Mutating a minibinder against a PadR transcription regulator

The target was the transcription regulator PadR N-terminal domain-containing protein from Acidobacteriota.

Target sequence: MPAAEDDPTAFLPLSPPVFHVMVSLADRDRHGYAIIKEVAERTGGAQRLGAGTLYAILKRLLDDGLIAEVPGAHAEADDQRRRYYRLTPLGRRVARVEVDRLERAVASARSSRLFGRTRSA

Starting minibinder sequence: SREERRERRRERLERKRARAEAKLERVAGRFEKSGGKSERLFDRAQELMDRILTLFEKLDEAA

Modelled complex:
Amino acid sequence: MPAAEDDPTAFLPLSPPVFHVMVSLADRDRHGYAIIKEVAERTGGAQRLGAGTLYAILKRLLDDGLIAEVPGAHAEADDQRRRYYRLTPLGRRVARVEVDRLERAVASARSSRLFGRTRSA
Amino acid sequence: SREERRERRRERLERKRARAEAKLERVAGRFEKSGGKSERLFDRAQELMDRILTLFEKLDEAA
Repeated sequence: MPAAEDDPTAFLPLSPPVFHVMVSLADRDRHGYAIIKEVAERTGGAQRLGAGTLYAILKRLLDDGLIAEVPGAHAEADDQRRRYYRLTPLGRRVARVEVDRLERAVASARSSRLFGRTRSA
Repeated sequence: SREERRERRRERLERKRARAEAKLERVAGRFEKSGGKSERLFDRAQELMDRILTLFEKLDEAA
């Protein structure tokens, strides 16, 4: 697994649901239902993940080393079997680079005739 | 046979997953009706999701 593990651009582009799952983990570790809720809230309801879709995304992200499962790190008597997930340092870099990519795409589109008057050039 | 036992186990796991998903949908709906403030309903949804993810993992292992 050569440069791909250390090169965040090797994982791009991210699909919208994958990107939003990763963003949901940027502020704190979360268990699966909290991820679904956060993604729905951040996207205004546009991304409503089902359990199977979430499982597939989490499995892929775990396999790629972009997130990690953190059992017991948040365990309490009432939470002893909670499955928590965390964004890894590599995962954080990948999410940031994807944001940069999207910002450039938006800037390019906004300079086009899709948005009213064209810029003077 | 071993094959028959594996198929019965897979079918049982899929039924458990489907029931847990249906229950999660109902609990999540009640949580939303509560204005998103019921800690008990949120905790139940969390427990159901953890169970569902574990069932998906077991189904992958059974494949």

Nothing here was measured in an experiment; all structures and binding effects were computed predictions.

1. With F56->R in place, the binder was predicted to fall far short of the starting design. Binder F56, on helix 2, had rested against target A51, G52 and Y55, and the variant could not be placed reliably on the target. That largely nonpolar patch probably suited an aromatic ring better than a flexible, charged side chain. The starting design remained the current lead.

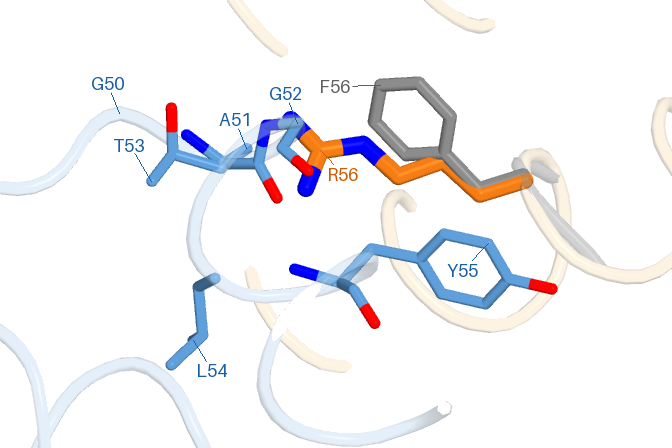
F56->R overlaid on the earlier pose near target A51, G52 and Y55, with the old side chain gray, the new one orange and target residues blue. These views use one predicted model apiece and draw its polar contacts as dashes; a bond that most other predictions lack is treated as absent in the text.

2. Versus the current lead, the variant with A45->W and T54->H was modelled as much the weaker binder. Binder A45 had touched target Y33, while T54 had hydrogen-bonded to target R83. No dependable complex emerged. Tryptophan may have crowded the tyrosine, or histidine may have missed the hydrogen bond, but this step could not separate the two.

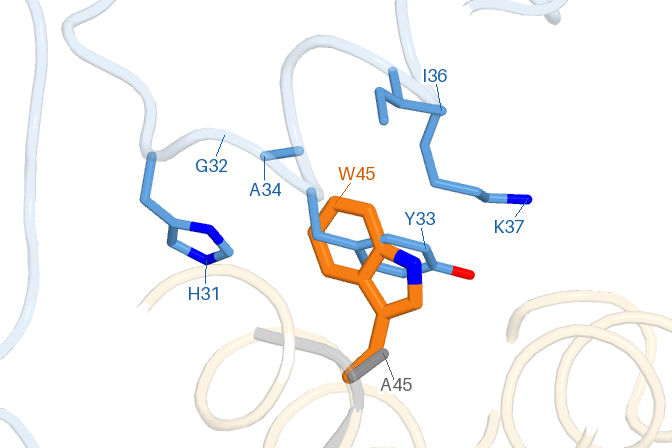
A45->W overlaid on the earlier pose, near target Y33, A34 and K37.

3. When A45->T was made alone, predicted binding went down. Threonine still lay against target Y33, as alanine had, so the contacts did not explain the loss. A branched, partly polar side chain may have fitted beside the ring less comfortably than a methyl group. Alanine was kept.

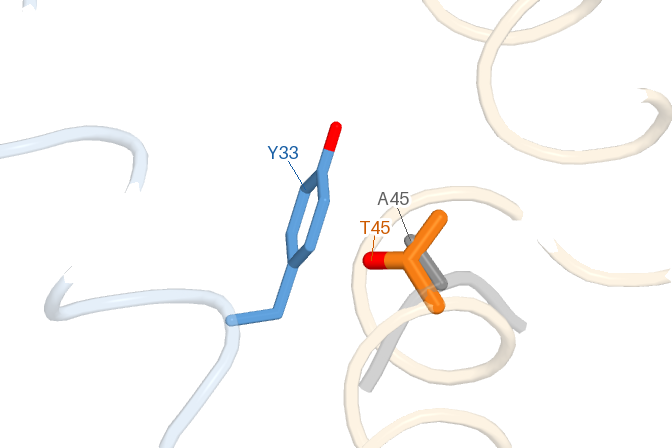
A45->T beside target Y33.

4. The computed effect of E57->V on binding was strongly detrimental. Binder E57 had formed a salt bridge with target R83, and the variant had no trustworthy placement. Valine offered neither the charge nor the reach of glutamate, which suggested that this pairing mattered.

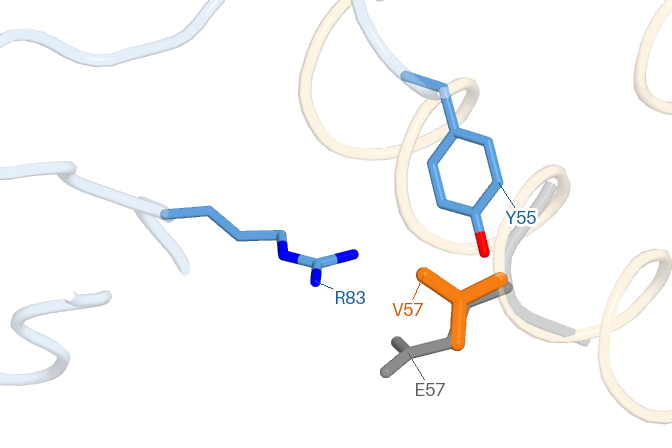
E57->V overlaid on the earlier pose, with target Y55 and R83.

5. After F56->V, the binder was expected to bind more loosely. Valine still met target Y55 but no longer reached A51 or G52. Binder I52 now leaned on target A51, and binder E57 on target Y55, while the polar links from binder Q46, D50 and T54 to target H31, R82 and R83, respectively, disappeared. Together with step 1, this suggested that the patch needed a broad nonpolar side chain, and F56 stayed.

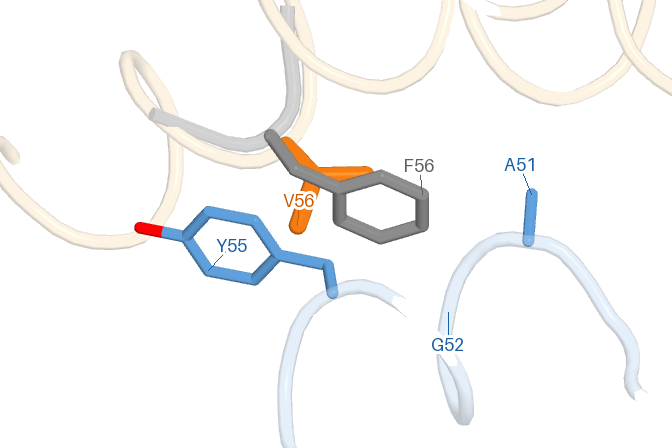
F56->V with target A51, G52 and Y55.

6. For A45->D with L53->R, predicted binding deteriorated sharply relative to the current lead. Binder A45 had adjoined target Y33, and binder L53 had nestled against target Y55 and R83, with a backbone hydrogen bond to the latter. The variant's position was uncertain. Both mutations put charge into nonpolar contacts, and the new arginine may also have repelled target R83.

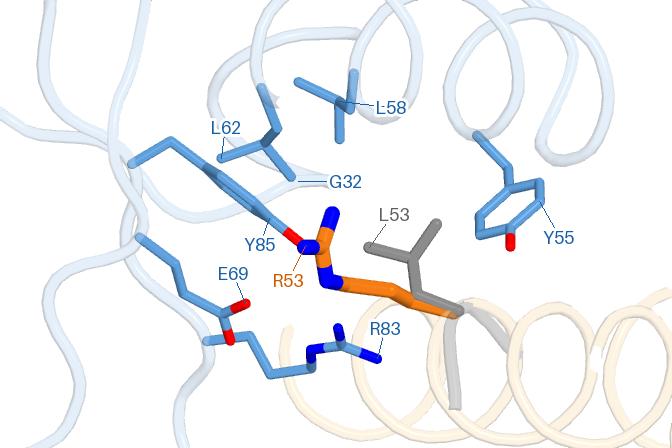
L53->R overlaid on the earlier pose, near target Y55, L58, R83 and Y85.

7. With I52->V in place, the binder was predicted to outbind the current lead. Both side chains only grazed target A51. Elsewhere, binder D50 gained a hydrogen bond to target H31 and gave up its salt bridge to target R82, while binder Q46 lost a hydrogen bond to H31. These exchanges did not clearly explain the gain, although trimming a methyl group may have let helix 2 settle differently. This variant became the current lead.

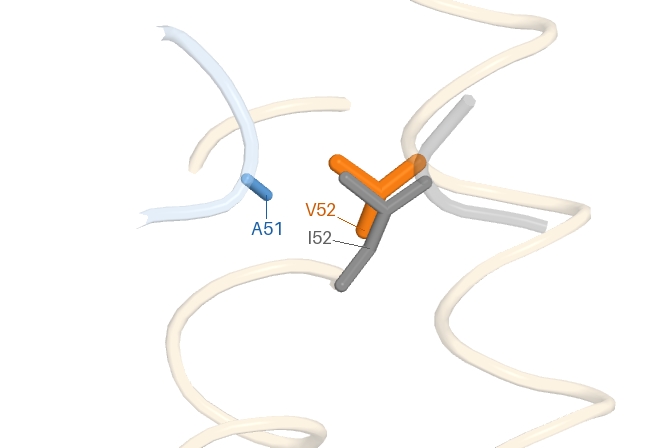
I52->V beside target A51.

8. Versus the new lead, the E32->R variant was computed to be a far weaker binder. Neither residue at this helix 1 position held a lasting contact with the target, yet the binder shifted and its D50 lost the hydrogen bond to target H31. Reversing the charge may have been unfavorable near a target surface rich in basic residues. The mutation was dropped.

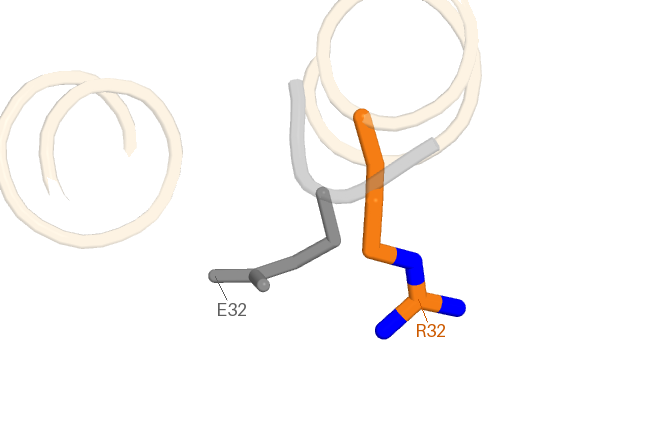
E32->R with the old binder overlaid on the new pose and no target residue close enough to draw.

9. When A45->L and D50->S were made together, predicted binding went down steeply. The binder sat differently, with L45 against target Y55, whereas A45 had met Y33. Binder S50 kept the hydrogen bond to target H31 but touched R82 in place of R81 and R83. Added bulk at 45, lost negative charge at 50, or both could have displaced the original arrangement.

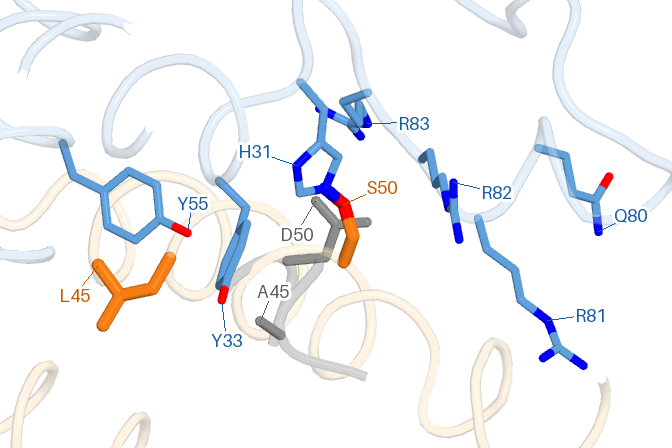
D50->S and A45->L with target H31, Y33, Y55 and R81 to R83.

10. The modelled effect of E21->N with F42->Y was severely detrimental. In the current lead, binder E21 lay against target A51, and binder F42 against target Y33 and A34. The variant gave no reliable structure of the complex, so it was unclear whether the shorter, neutral residue at 21 or the added hydroxyl at 42 was responsible. The pair was discarded.

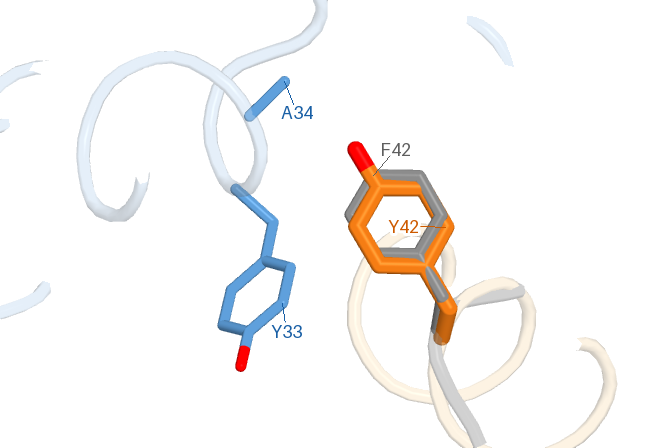
F42->Y overlaid on the earlier pose, with target Y33 and A34.

11. After Q46->W and F56->M, the binder was expected to bind much more loosely. Binder Q46 had fitted against target H31 and Y33, with a backbone hydrogen bond to H31, and F56 had covered target A51, G52 and Y55. No convincing binding mode remained. Tryptophan may have been too bulky, and methionine, though nonpolar, lacked the flat face of phenylalanine.

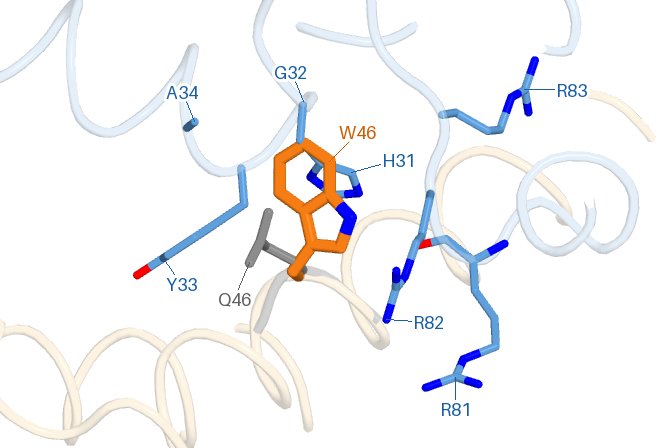
Q46->W overlaid on the earlier pose, near target H31, Y33 and R82.

12. For A45->R with E57->D, computed binding deteriorated greatly against the current lead. Binder R45 still touched target Y33, and D57 kept the salt bridge to target R83 while adding a hydrogen bond to Y55. Binder Q46 replaced D50 in hydrogen-bonding to target H31. However, binder F31 parted from target K37 and binder F42 from target Y33, as though the long arginine had pried that end apart, although neither mutation was tested alone.

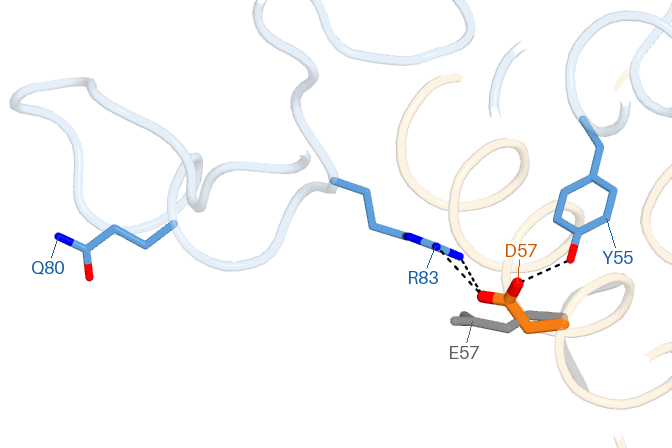
E57->D with target Y55, Q80 and R83.

13. With E32->D and A45->F in place, the binder was predicted to underperform the current lead by a wide margin. Binder E32 had lacked a stable target partner, A45 had sat against target Y33, and the variant's contacts could not be assigned. Given the earlier results at 45, the large ring was the likelier cause.

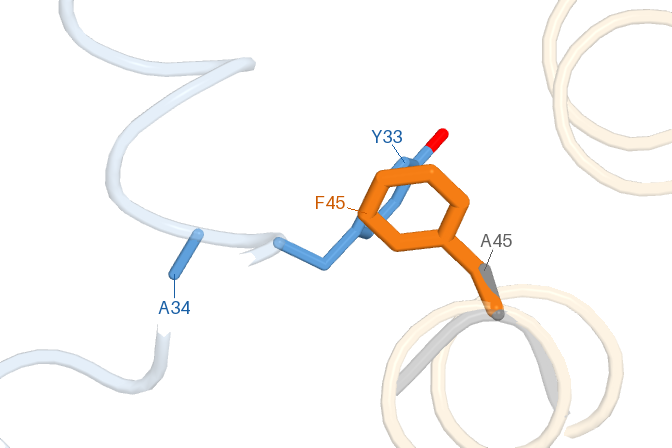
A45->F overlaid on the earlier pose, with target Y33 and A34.

14. Versus the current lead, the D50->F variant was modelled as by far the weaker binder. Binder D50 had hydrogen-bonded to target H31 and lain alongside R81 and R83, and the variant found no well-defined position. A bulky hydrocarbon ring probably suited these polar, positively charged loop residues poorly, so aspartate was retained.

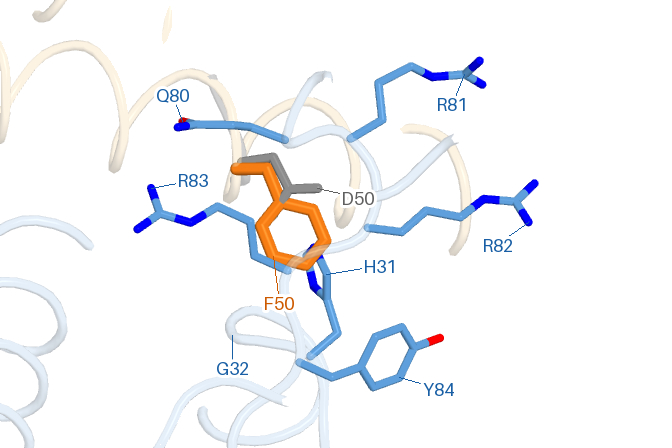
D50->F overlaid on the earlier pose, near target H31 and R81 to R83.

15. When E32->D was combined with A45->E, predicted binding fell a long way. Binder position 32 remained without a regular partner. E45 kept alanine's contact with target Y33, adding a hydrogen bond to it and a salt bridge to target K37, and binder Q46 gained hydrogen bonds to target H31 and R82. Meanwhile, binder A28 left target Y33, and binder D50 lost its hydrogen bond to target H31 and its packing against R83. The new polar bonds apparently could not make up for a disturbed fit.

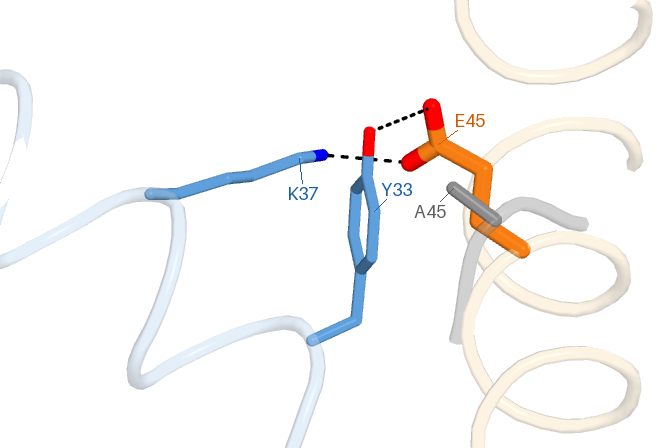
A45->E with target Y33 and K37.

16. The computed effect of E47->A with V52->S was detrimental. Alanine removed the salt bridge from binder E47 to target R81, while serine, like valine, only brushed target A51. A hydrogen bond to target H31 also passed from binder D50 to Q46. Either the lost charge pair or serine's polarity and weak helix preference might have been responsible. The lead from step 7 stood.

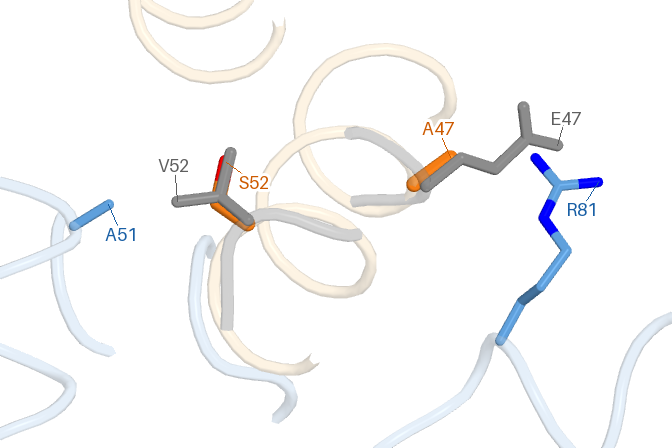
E47->A and V52->S with target R81 and A51.

17. After E32->D and F42->Y, the binder was expected to bind more tightly. Binder D32 formed a salt bridge with target K37, where E32 had made no lasting contact. Binder Y42 rested on target H31 and Y33, whereas F42 had met Y33 and A34. Either change could have helped, and both were carried forward. Each had appeared in losing pairs, which suggested that E21->N, A45->F and A45->E had driven those losses.

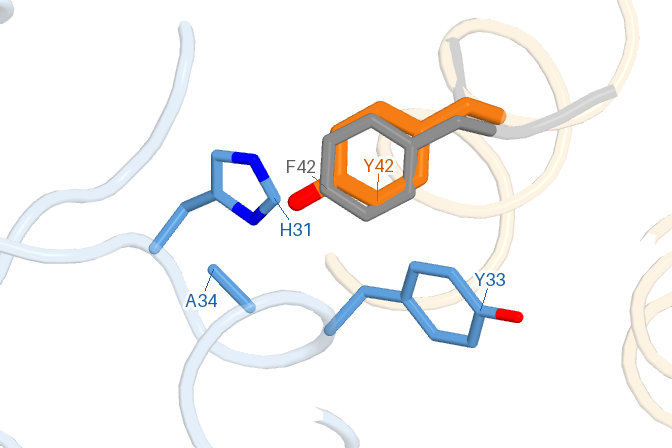
F42->Y with target H31, Y33 and A34.

The best design overall came from step 17. It carried E32->D, F42->Y and I52->V, and was predicted to bind far better than the starting design, through a confidently modelled interface.

Final sequence: SREERRERRRERLERKRARAEAKLERVAGRFDKSGGKSERLYDRAQELMDRVLTLFEKLDEAA

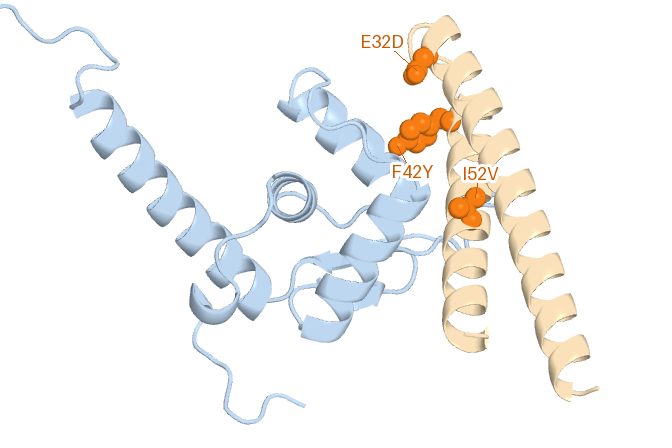
The whole final complex, with the target pale blue, the binder pale orange and the side chains changed by E32->D, F42->Y and I52->V as orange spheres.

The predictions favored a binder that laid helix 2 along the target, supported by helix 1. Target Y33 was surrounded by binder L24, A28, Y42, A45, Q46 and M49, with Q46 also hydrogen-bonding to target H31. Position 45 appeared to need a very small side chain: every variant that enlarged it fared worse, though only threonine was tested alone. Around target A51, G52 and Y55, the preferred design used the broad ring of F56, with binder E21 and M49 meeting A51, and binder L53 and D60 meeting Y55. At the edge of this patch, valine was favored over isoleucine at binder position 52.

The predictions also favored acidic and polar residues opposite the target's basic ones. Binder D50, T54 and E57 engaged target R83, while binder D32 paired with target K37 beside the packing of binder F31. The changes to avoid were bulk at 45, loss of the ring at 56, hydrophobic replacements for the acids at 50 and 57, and positive charge at 32. Extra hydrogen bonds or salt bridges did not improve predicted binding when they came at the expense of the close fit around target Y33.